The surface of WhiB, a transcriptional regulator from Actinomycetes, poses a problem of mixed chemistry. Aromatic rings, which favor burial, lie beside charged side chains, which are costly to strip of water. A minibinder has to accommodate both.

Target sequence: MSDWRHNAICRDEDPELFFPVGNSGPALAQIADAKLVCARCPVTADCLSWALKSGQDAGVWGGMSEDERRALKRRNARTRTRSSV

Starting binder, 92 residues: SEEERRRKRERFERVVERQLRIIGRDYRRRLRRLRREGRLSPGARRRLIAAFRDRMEGLLQAFRVRLDPEDAEEAIREFRAELEAFEAALAQ

Co-folded model of the target and the binder:
């Protein structure tokens, strides 16, 4: 059971804000606005951890855009490969 | 209110439906690329379908963040039938 979901303040926001389409100026502005909401969220860290573990590739989760999480996954994959641990 | 709760669910369902279509198109393109490159083995297809399923199941969990529990579980059940159709298309 997870309690962080009930404390997420994005539940009171327009869901379209967190799922921008494209990489145009309006989409970048949407991402910035969504990040401001996440910056105020008391459970941002839990949300990001969940998004990374559950494979949320779409949308802004835990203050990170889709592209940022994809880049982080690529970086982590390279680190795991090189570490041989 | 009941009306507000219903509008909230419908709004988010439209968002998820849009994302499902985007992801579905992306995975069909990936499958076509593997076929073109001569790399579409039964194992490669199974891995692609598993990755698609994981991505879509993850997307459906977003309902649990946005909606009240009863509405979330109902929405997830409804969308799983749609996922089966997308998976079937990838298996062909």

All structures and binding effects here are computed, not measured. Each candidate is made from the best design so far, called the reference, and compared with it.

## Candidate 1

Does helix 1 benefit from the more hydrophobic Arg11→Trp, Val15→Tyr and Arg18→Ile? Both arginines form salt bridges with target Glu16, binder Arg11 also pairs with target Asp14, and Val15 touches target Pro15, Glu16 and Phe19.

Prediction: The candidate ranks worse, with no reliable binding geometry. Lost charge pairing may contribute.

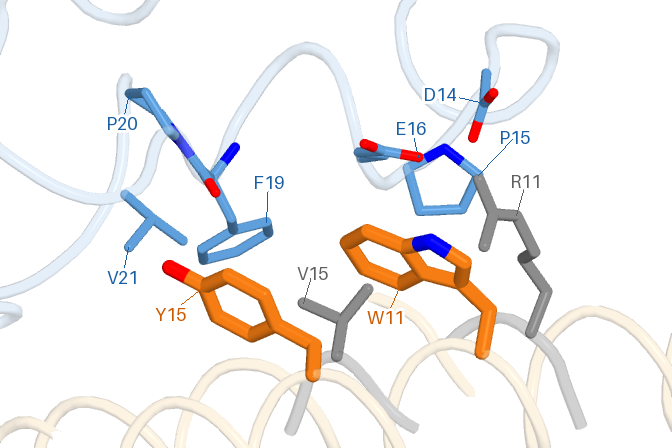
Arg11→Trp and Val15→Tyr near target Asp14, Pro15, Glu16 and Phe19, with old side chains gray, new ones orange and target residues blue. Only one of the repeated predictions is pictured each time, with dashes for its possible hydrogen bonds; the text follows the consensus of the predictions, so the two can differ.

## Candidate 2

What about Arg11→Met, Gln61→Met and Arg66→His? Binder Arg11 makes two salt bridges. On helix 2, Gln61 rests against target Trp50, while Arg66 hydrogen-bonds to the backbone of target Cys10 and Glu13.

Prediction: Predicted affinity falls, and the binder's placement is uncertain. Removing two arginines plausibly costs their polar interactions.

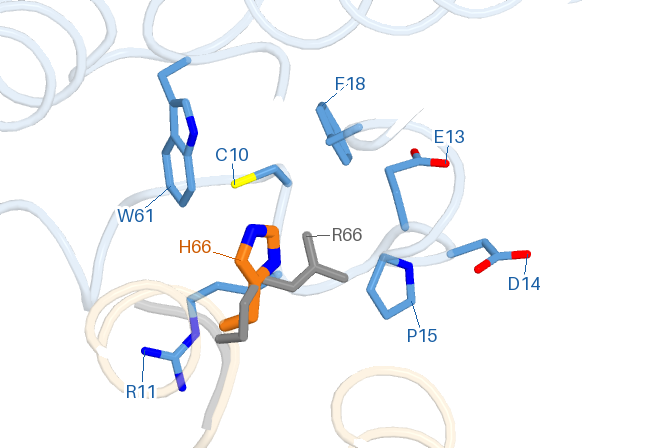
Arg66→His near target Cys10, Arg11, Glu13 and Pro15.

## Candidate 3

How do Arg18→Leu and Val65→Asn fare? Arg18 pairs with target Glu16, and Val65, on helix 2, nestles among target Trp4, Arg5, Trp50 and Trp61.

Prediction: A weaker binder is expected, and no dependable complex emerges. A polar amide probably suits those tryptophans poorly, though the missing salt bridge could also matter.

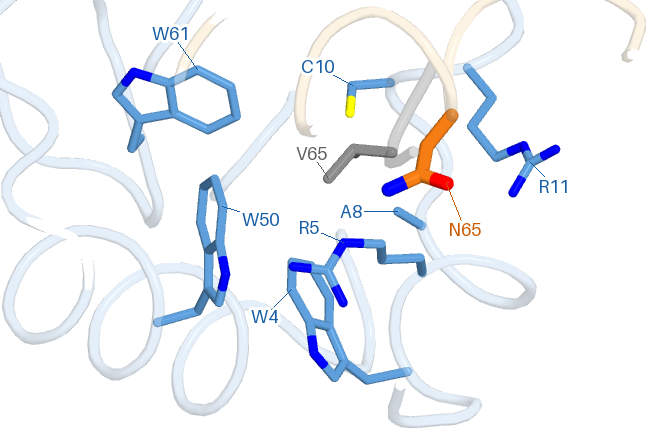
Val65→Asn among target Trp4, Arg5, Trp50 and Trp61.

## Candidate 4

What follows from Val15→Trp and Gln61→Ile? Val15 lies against target Pro15, Glu16 and Phe19, and Gln61 against target Trp50.

Prediction: This pair ranks worse and cannot be placed with confidence. Tryptophan may be too bulky for valine's spot.

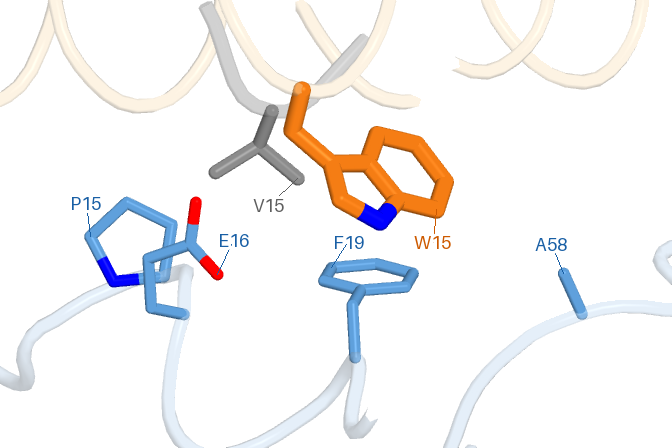
Val15→Trp beside target Pro15, Glu16 and Phe19.

## Candidate 5

What do Arg64→Glu and Arg66→Trp do on helix 2? Arg64 only grazes target Arg5. Arg66 touches target Arg11 and Pro15, besides bonding to the target backbone.

Prediction: Predicted affinity rises, and both substitutions enter the reference. Trp66 lies against target Cys10, Arg11, Pro15, Phe18 and Phe19, while Glu64 remains peripheral. The broad indole ring plausibly buries more nonpolar surface, although neither change is tested alone.

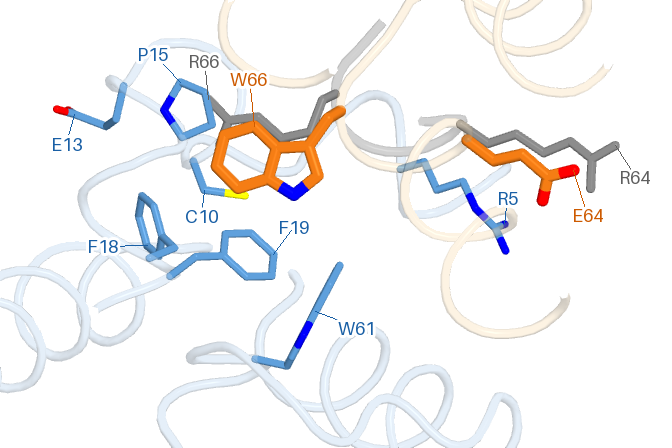
Arg66→Trp and Arg64→Glu with target Arg5, Cys10, Pro15, Phe18 and Phe19.

## Candidate 6

Do Tyr27→Ala and Ala62→Ser make a difference? Tyr27, on helix 1, has no lasting target contact, while Ala62, on helix 2, touches target Trp61.

Prediction: The candidate ranks better and becomes the reference. Ser62 still touches Trp61, Ala27 stays off the interface, and binder Gln19 regains its starting contact with target Phe19. These contacts offer no clear explanation.

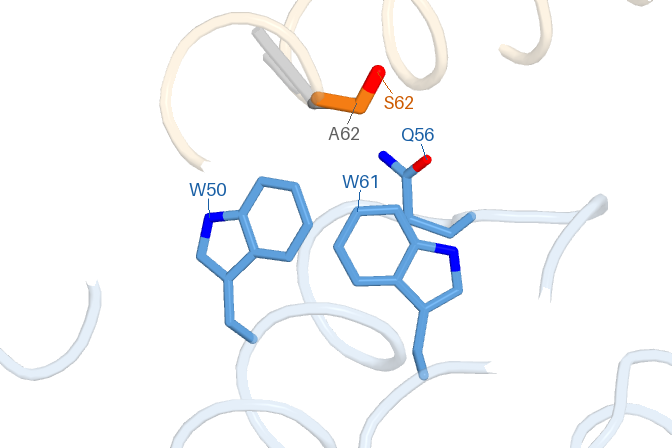
Ala62→Ser near target Trp50, Gln56 and Trp61.

## Candidate 7

What happens with Arg11→Trp and Val65→Glu? Binder Arg11 now just rests on target Pro15, and Val65 sits among the target's tryptophans.

Prediction: Predicted affinity falls steeply, leaving no trustworthy geometry. Burying a carboxylate is probably costly, in line with the earlier asparagine, but Arg11→Trp may share the blame.

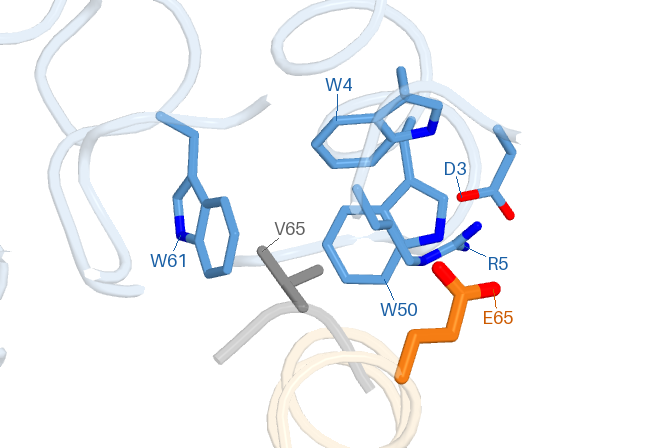
Val65→Glu, laid onto the earlier design's pose, near target Trp4, Trp50 and Trp61.

## Candidate 8

How does Phe12→Met do alone? This helix 1 ring contacts target Pro15 and Phe19.

Prediction: It is expected to be a stronger binder, and the substitution is kept. Met12 retains both partners, and binder Glu64 gains a salt bridge with target Arg5. A flexible chain may fit this surface more easily than a rigid ring.

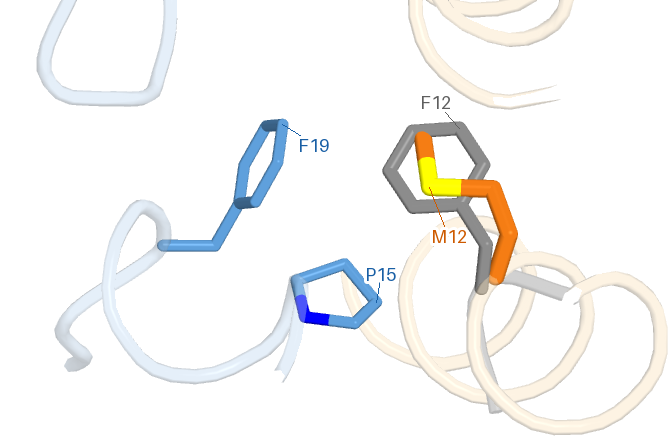
Phe12→Met against target Pro15 and Phe19.

## Candidate 9

What comes of Arg18→Val and Ser62→Asn? Arg18 currently hydrogen-bonds to the backbone of target Phe19 and touches target Val21, while Ser62 meets target Trp61.

Prediction: The pair ranks far worse. Asn62 adds contact with target Phe19 and a hydrogen bond to target Gln56, but Val18 scarcely reaches Val21, and binder Glu64 loses its salt bridge. The losses apparently outweigh the additions.

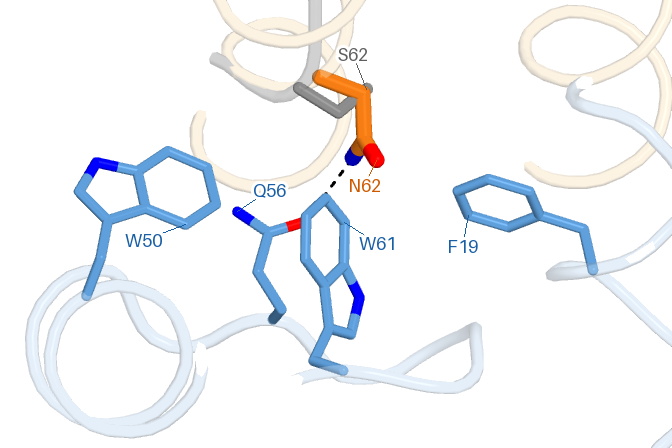
Ser62→Asn near target Phe19, Gln56 and Trp61.

## Candidate 10

Do Val15→Tyr, Gln19→Met and Arg55→Tyr suit the site? Val15 contacts target Glu16 and Phe19, Gln19 brushes target Phe19 and Ala58, and Arg55, on helix 2, forms a salt bridge with target Asp57.

Prediction: A much weaker binder is expected, with no settled placement. Crowding at position 15 and the lost charge pair are both plausible causes.

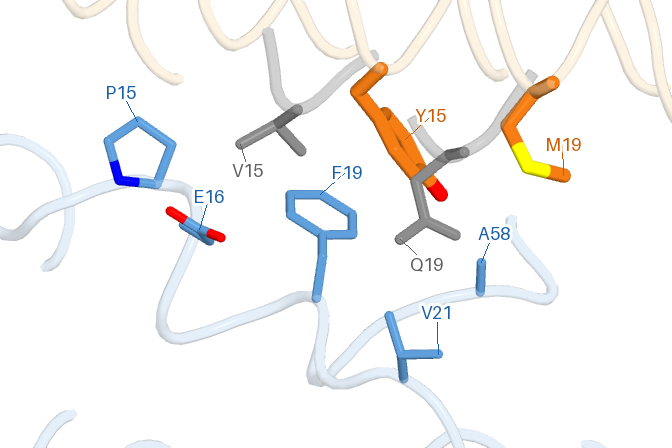
Val15→Tyr and Gln19→Met near target Glu16, Phe19 and Ala58.

## Candidate 11

What if Arg55→Tyr comes with Gln61→Val instead? The original residues engage target Asp57 and Trp50, respectively.

Prediction: Predicted affinity falls sharply. Tyr55 touches Asp57 and hydrogen-bonds to the backbone of target Ala58, probably a poor exchange for a salt bridge. Val61 still meets Trp50, but binder Val65 loses that ring, and binder Asp68 loses its salt bridge with target Arg11.

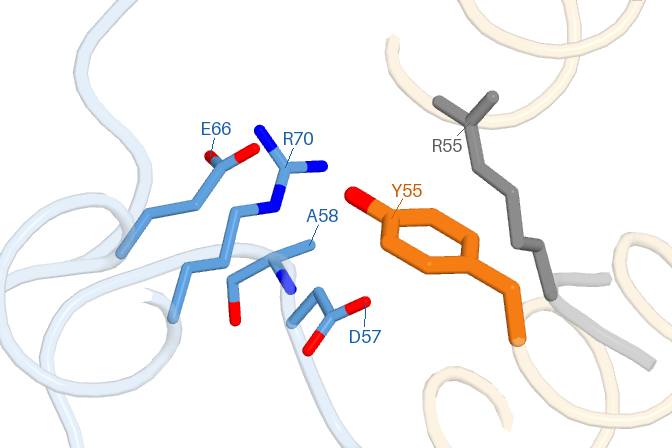
Arg55→Tyr beside target Asp57 and Ala58.

## Candidate 12

How do Arg11→Pro, Arg55→Met and Gly58→Glu combine? Binder Arg11 touches target Pro15, Arg55 pairs with target Asp57, and Gly58's backbone hydrogen-bonds to target Gln56.

Prediction: Together they rank worse. Pro11 keeps its contact and Glu58 adds target Ser54 and Gly55, but Met55 hardly reaches Asp57, and binder Val65 loses its backbone hydrogen bond to target Arg11. Those losses may be responsible, as may proline's strain on the helix.

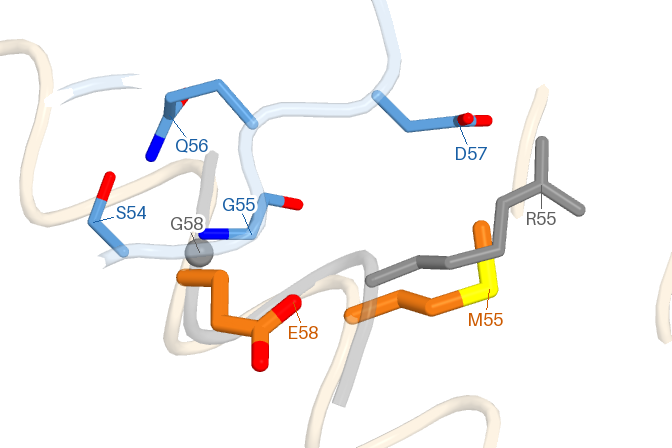
Gly58→Glu and Arg55→Met along target Ser54, Gly55, Gln56 and Asp57.

## Candidate 13

Does Phe79→His matter? This helix 3 residue makes no persistent target contact.

Prediction: The ranking is about the same, so the reference stands. His79 likewise stays off the interface, which probably explains it.

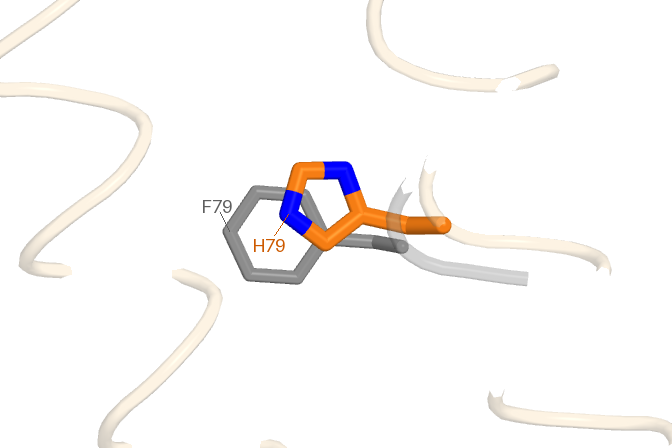
Phe79→His, with no target residue close enough to draw.

## Candidate 14

What do Glu3→Ala, Arg11→Gln and Arg18→Lys do to helix 1? Glu3 has no steady partner, binder Arg11 touches target Pro15, and Arg18 reaches target Phe19 and Val21.

Prediction: Predicted affinity rises, and all three are carried forward. Lys18 forms a salt bridge with target Glu16, Gln11 keeps the Pro15 contact, and Ala3 remains unengaged. Binder Lys8 gains a hydrogen bond to the backbone of target Glu13. The new polar links may help, though no single substitution can be credited.

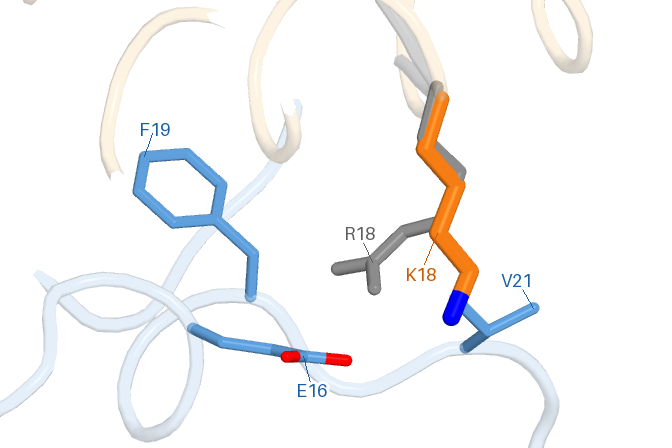
Arg18→Lys near target Glu16, Phe19 and Val21.

## Candidate 15

Does Gln19→Lys suit the neighboring position? The glutamine rests against target Phe19.

Prediction: It ranks far worse, even though Lys19 keeps that contact and adds a hydrogen bond to the backbone of target Pro20. The contacts do not explain this; partly burying a charge is one possible cost.

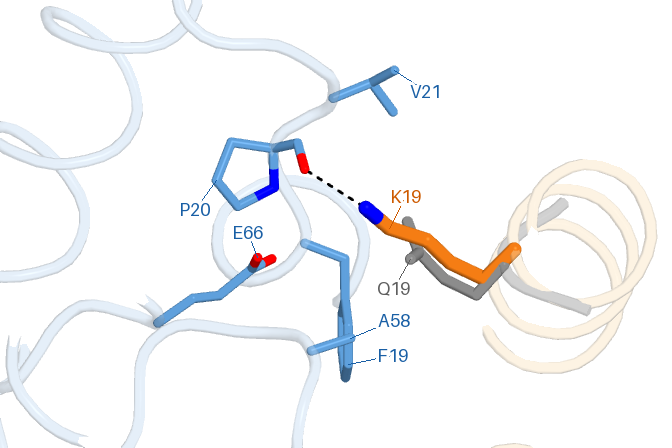
Gln19→Lys beside target Phe19, Pro20 and Val21.

## Candidate 16

What about Trp66→Glu and Leu67→Gln? Trp66 spans target Cys10, Arg11, Pro15, Phe18, Phe19 and Trp61, and hydrogen-bonds to the Cys10 backbone. Leu67, in the following loop, skims target Arg11.

Prediction: A far weaker binder is expected, without a reliable complex. A carboxylate is probably a poor replacement for an indole on this largely nonpolar patch.

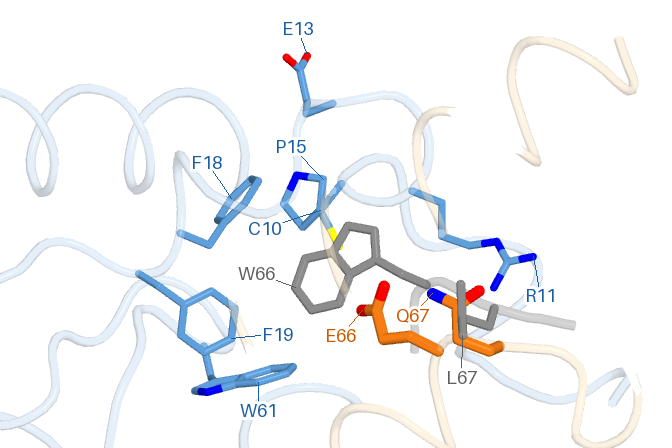
Trp66→Glu and Leu67→Gln, laid onto the earlier design's pose, near target Cys10, Arg11, Phe18 and Phe19.

## Candidate 17

Do Ala44→Val and Asp68→Glu change anything? Ala44, on helix 2, has no steady target contact, while the loop's Asp68 pairs with target Arg11.

Prediction: Predicted affinity is essentially unchanged, and neither is adopted. Val44 stays unengaged and Glu68 preserves the salt bridge, suggesting that either acid serves.

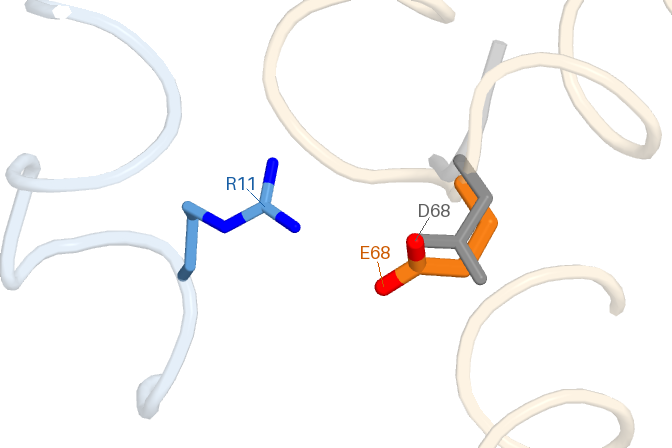
Asp68→Glu beside target Arg11.

## What the predictions favor

Candidate 14 is the best overall and ranks far better than the start, with a confidently modelled interface. It carries Glu3→Ala, Arg11→Gln, Phe12→Met, Arg18→Lys, Tyr27→Ala, Ala62→Ser, Arg64→Glu and Arg66→Trp.

Final sequence: SEAERRRKREQMERVVEKQLRIIGRDARRRLRRLRREGRLSPGARRRLIAAFRDRMEGLLQSFEVWLDPEDAEEAIREFRAELEAFEAALAQ

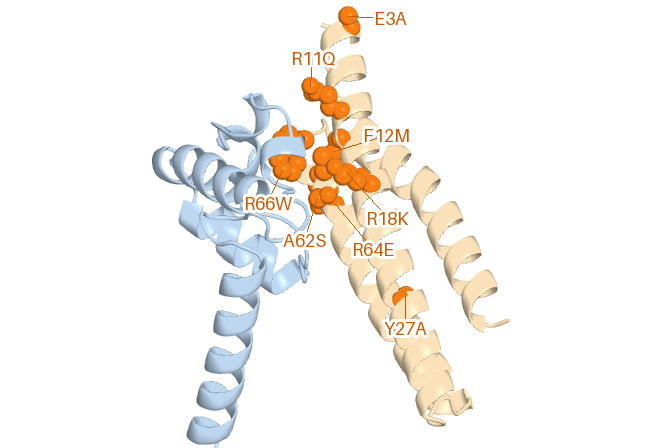
The final complex, with the target pale blue, the binder pale orange and substituted side chains as orange spheres.

The predictions favor a nonpolar center. Binder Trp66 and Met12 cover target Pro15 and Phe19, with compact Val15 alongside, while binder Val65 and the small Ser62 meet target Trp61. Of the adopted substitutions, only Phe12→Met is tested alone.

Around that center, they favor complementary charges: binder Lys18 and Arg55 opposite target Glu16 and Asp57, and acids at binder positions 64 and 68 opposite target Arg5 and Arg11.

They disfavor lysine in place of the binder's neutral Gln19. Less directly, since these changes come in combinations, they also disfavor large aromatics at position 15, polar residues at 65, glutamate at 66, and removing the positive charge at 18 or 55.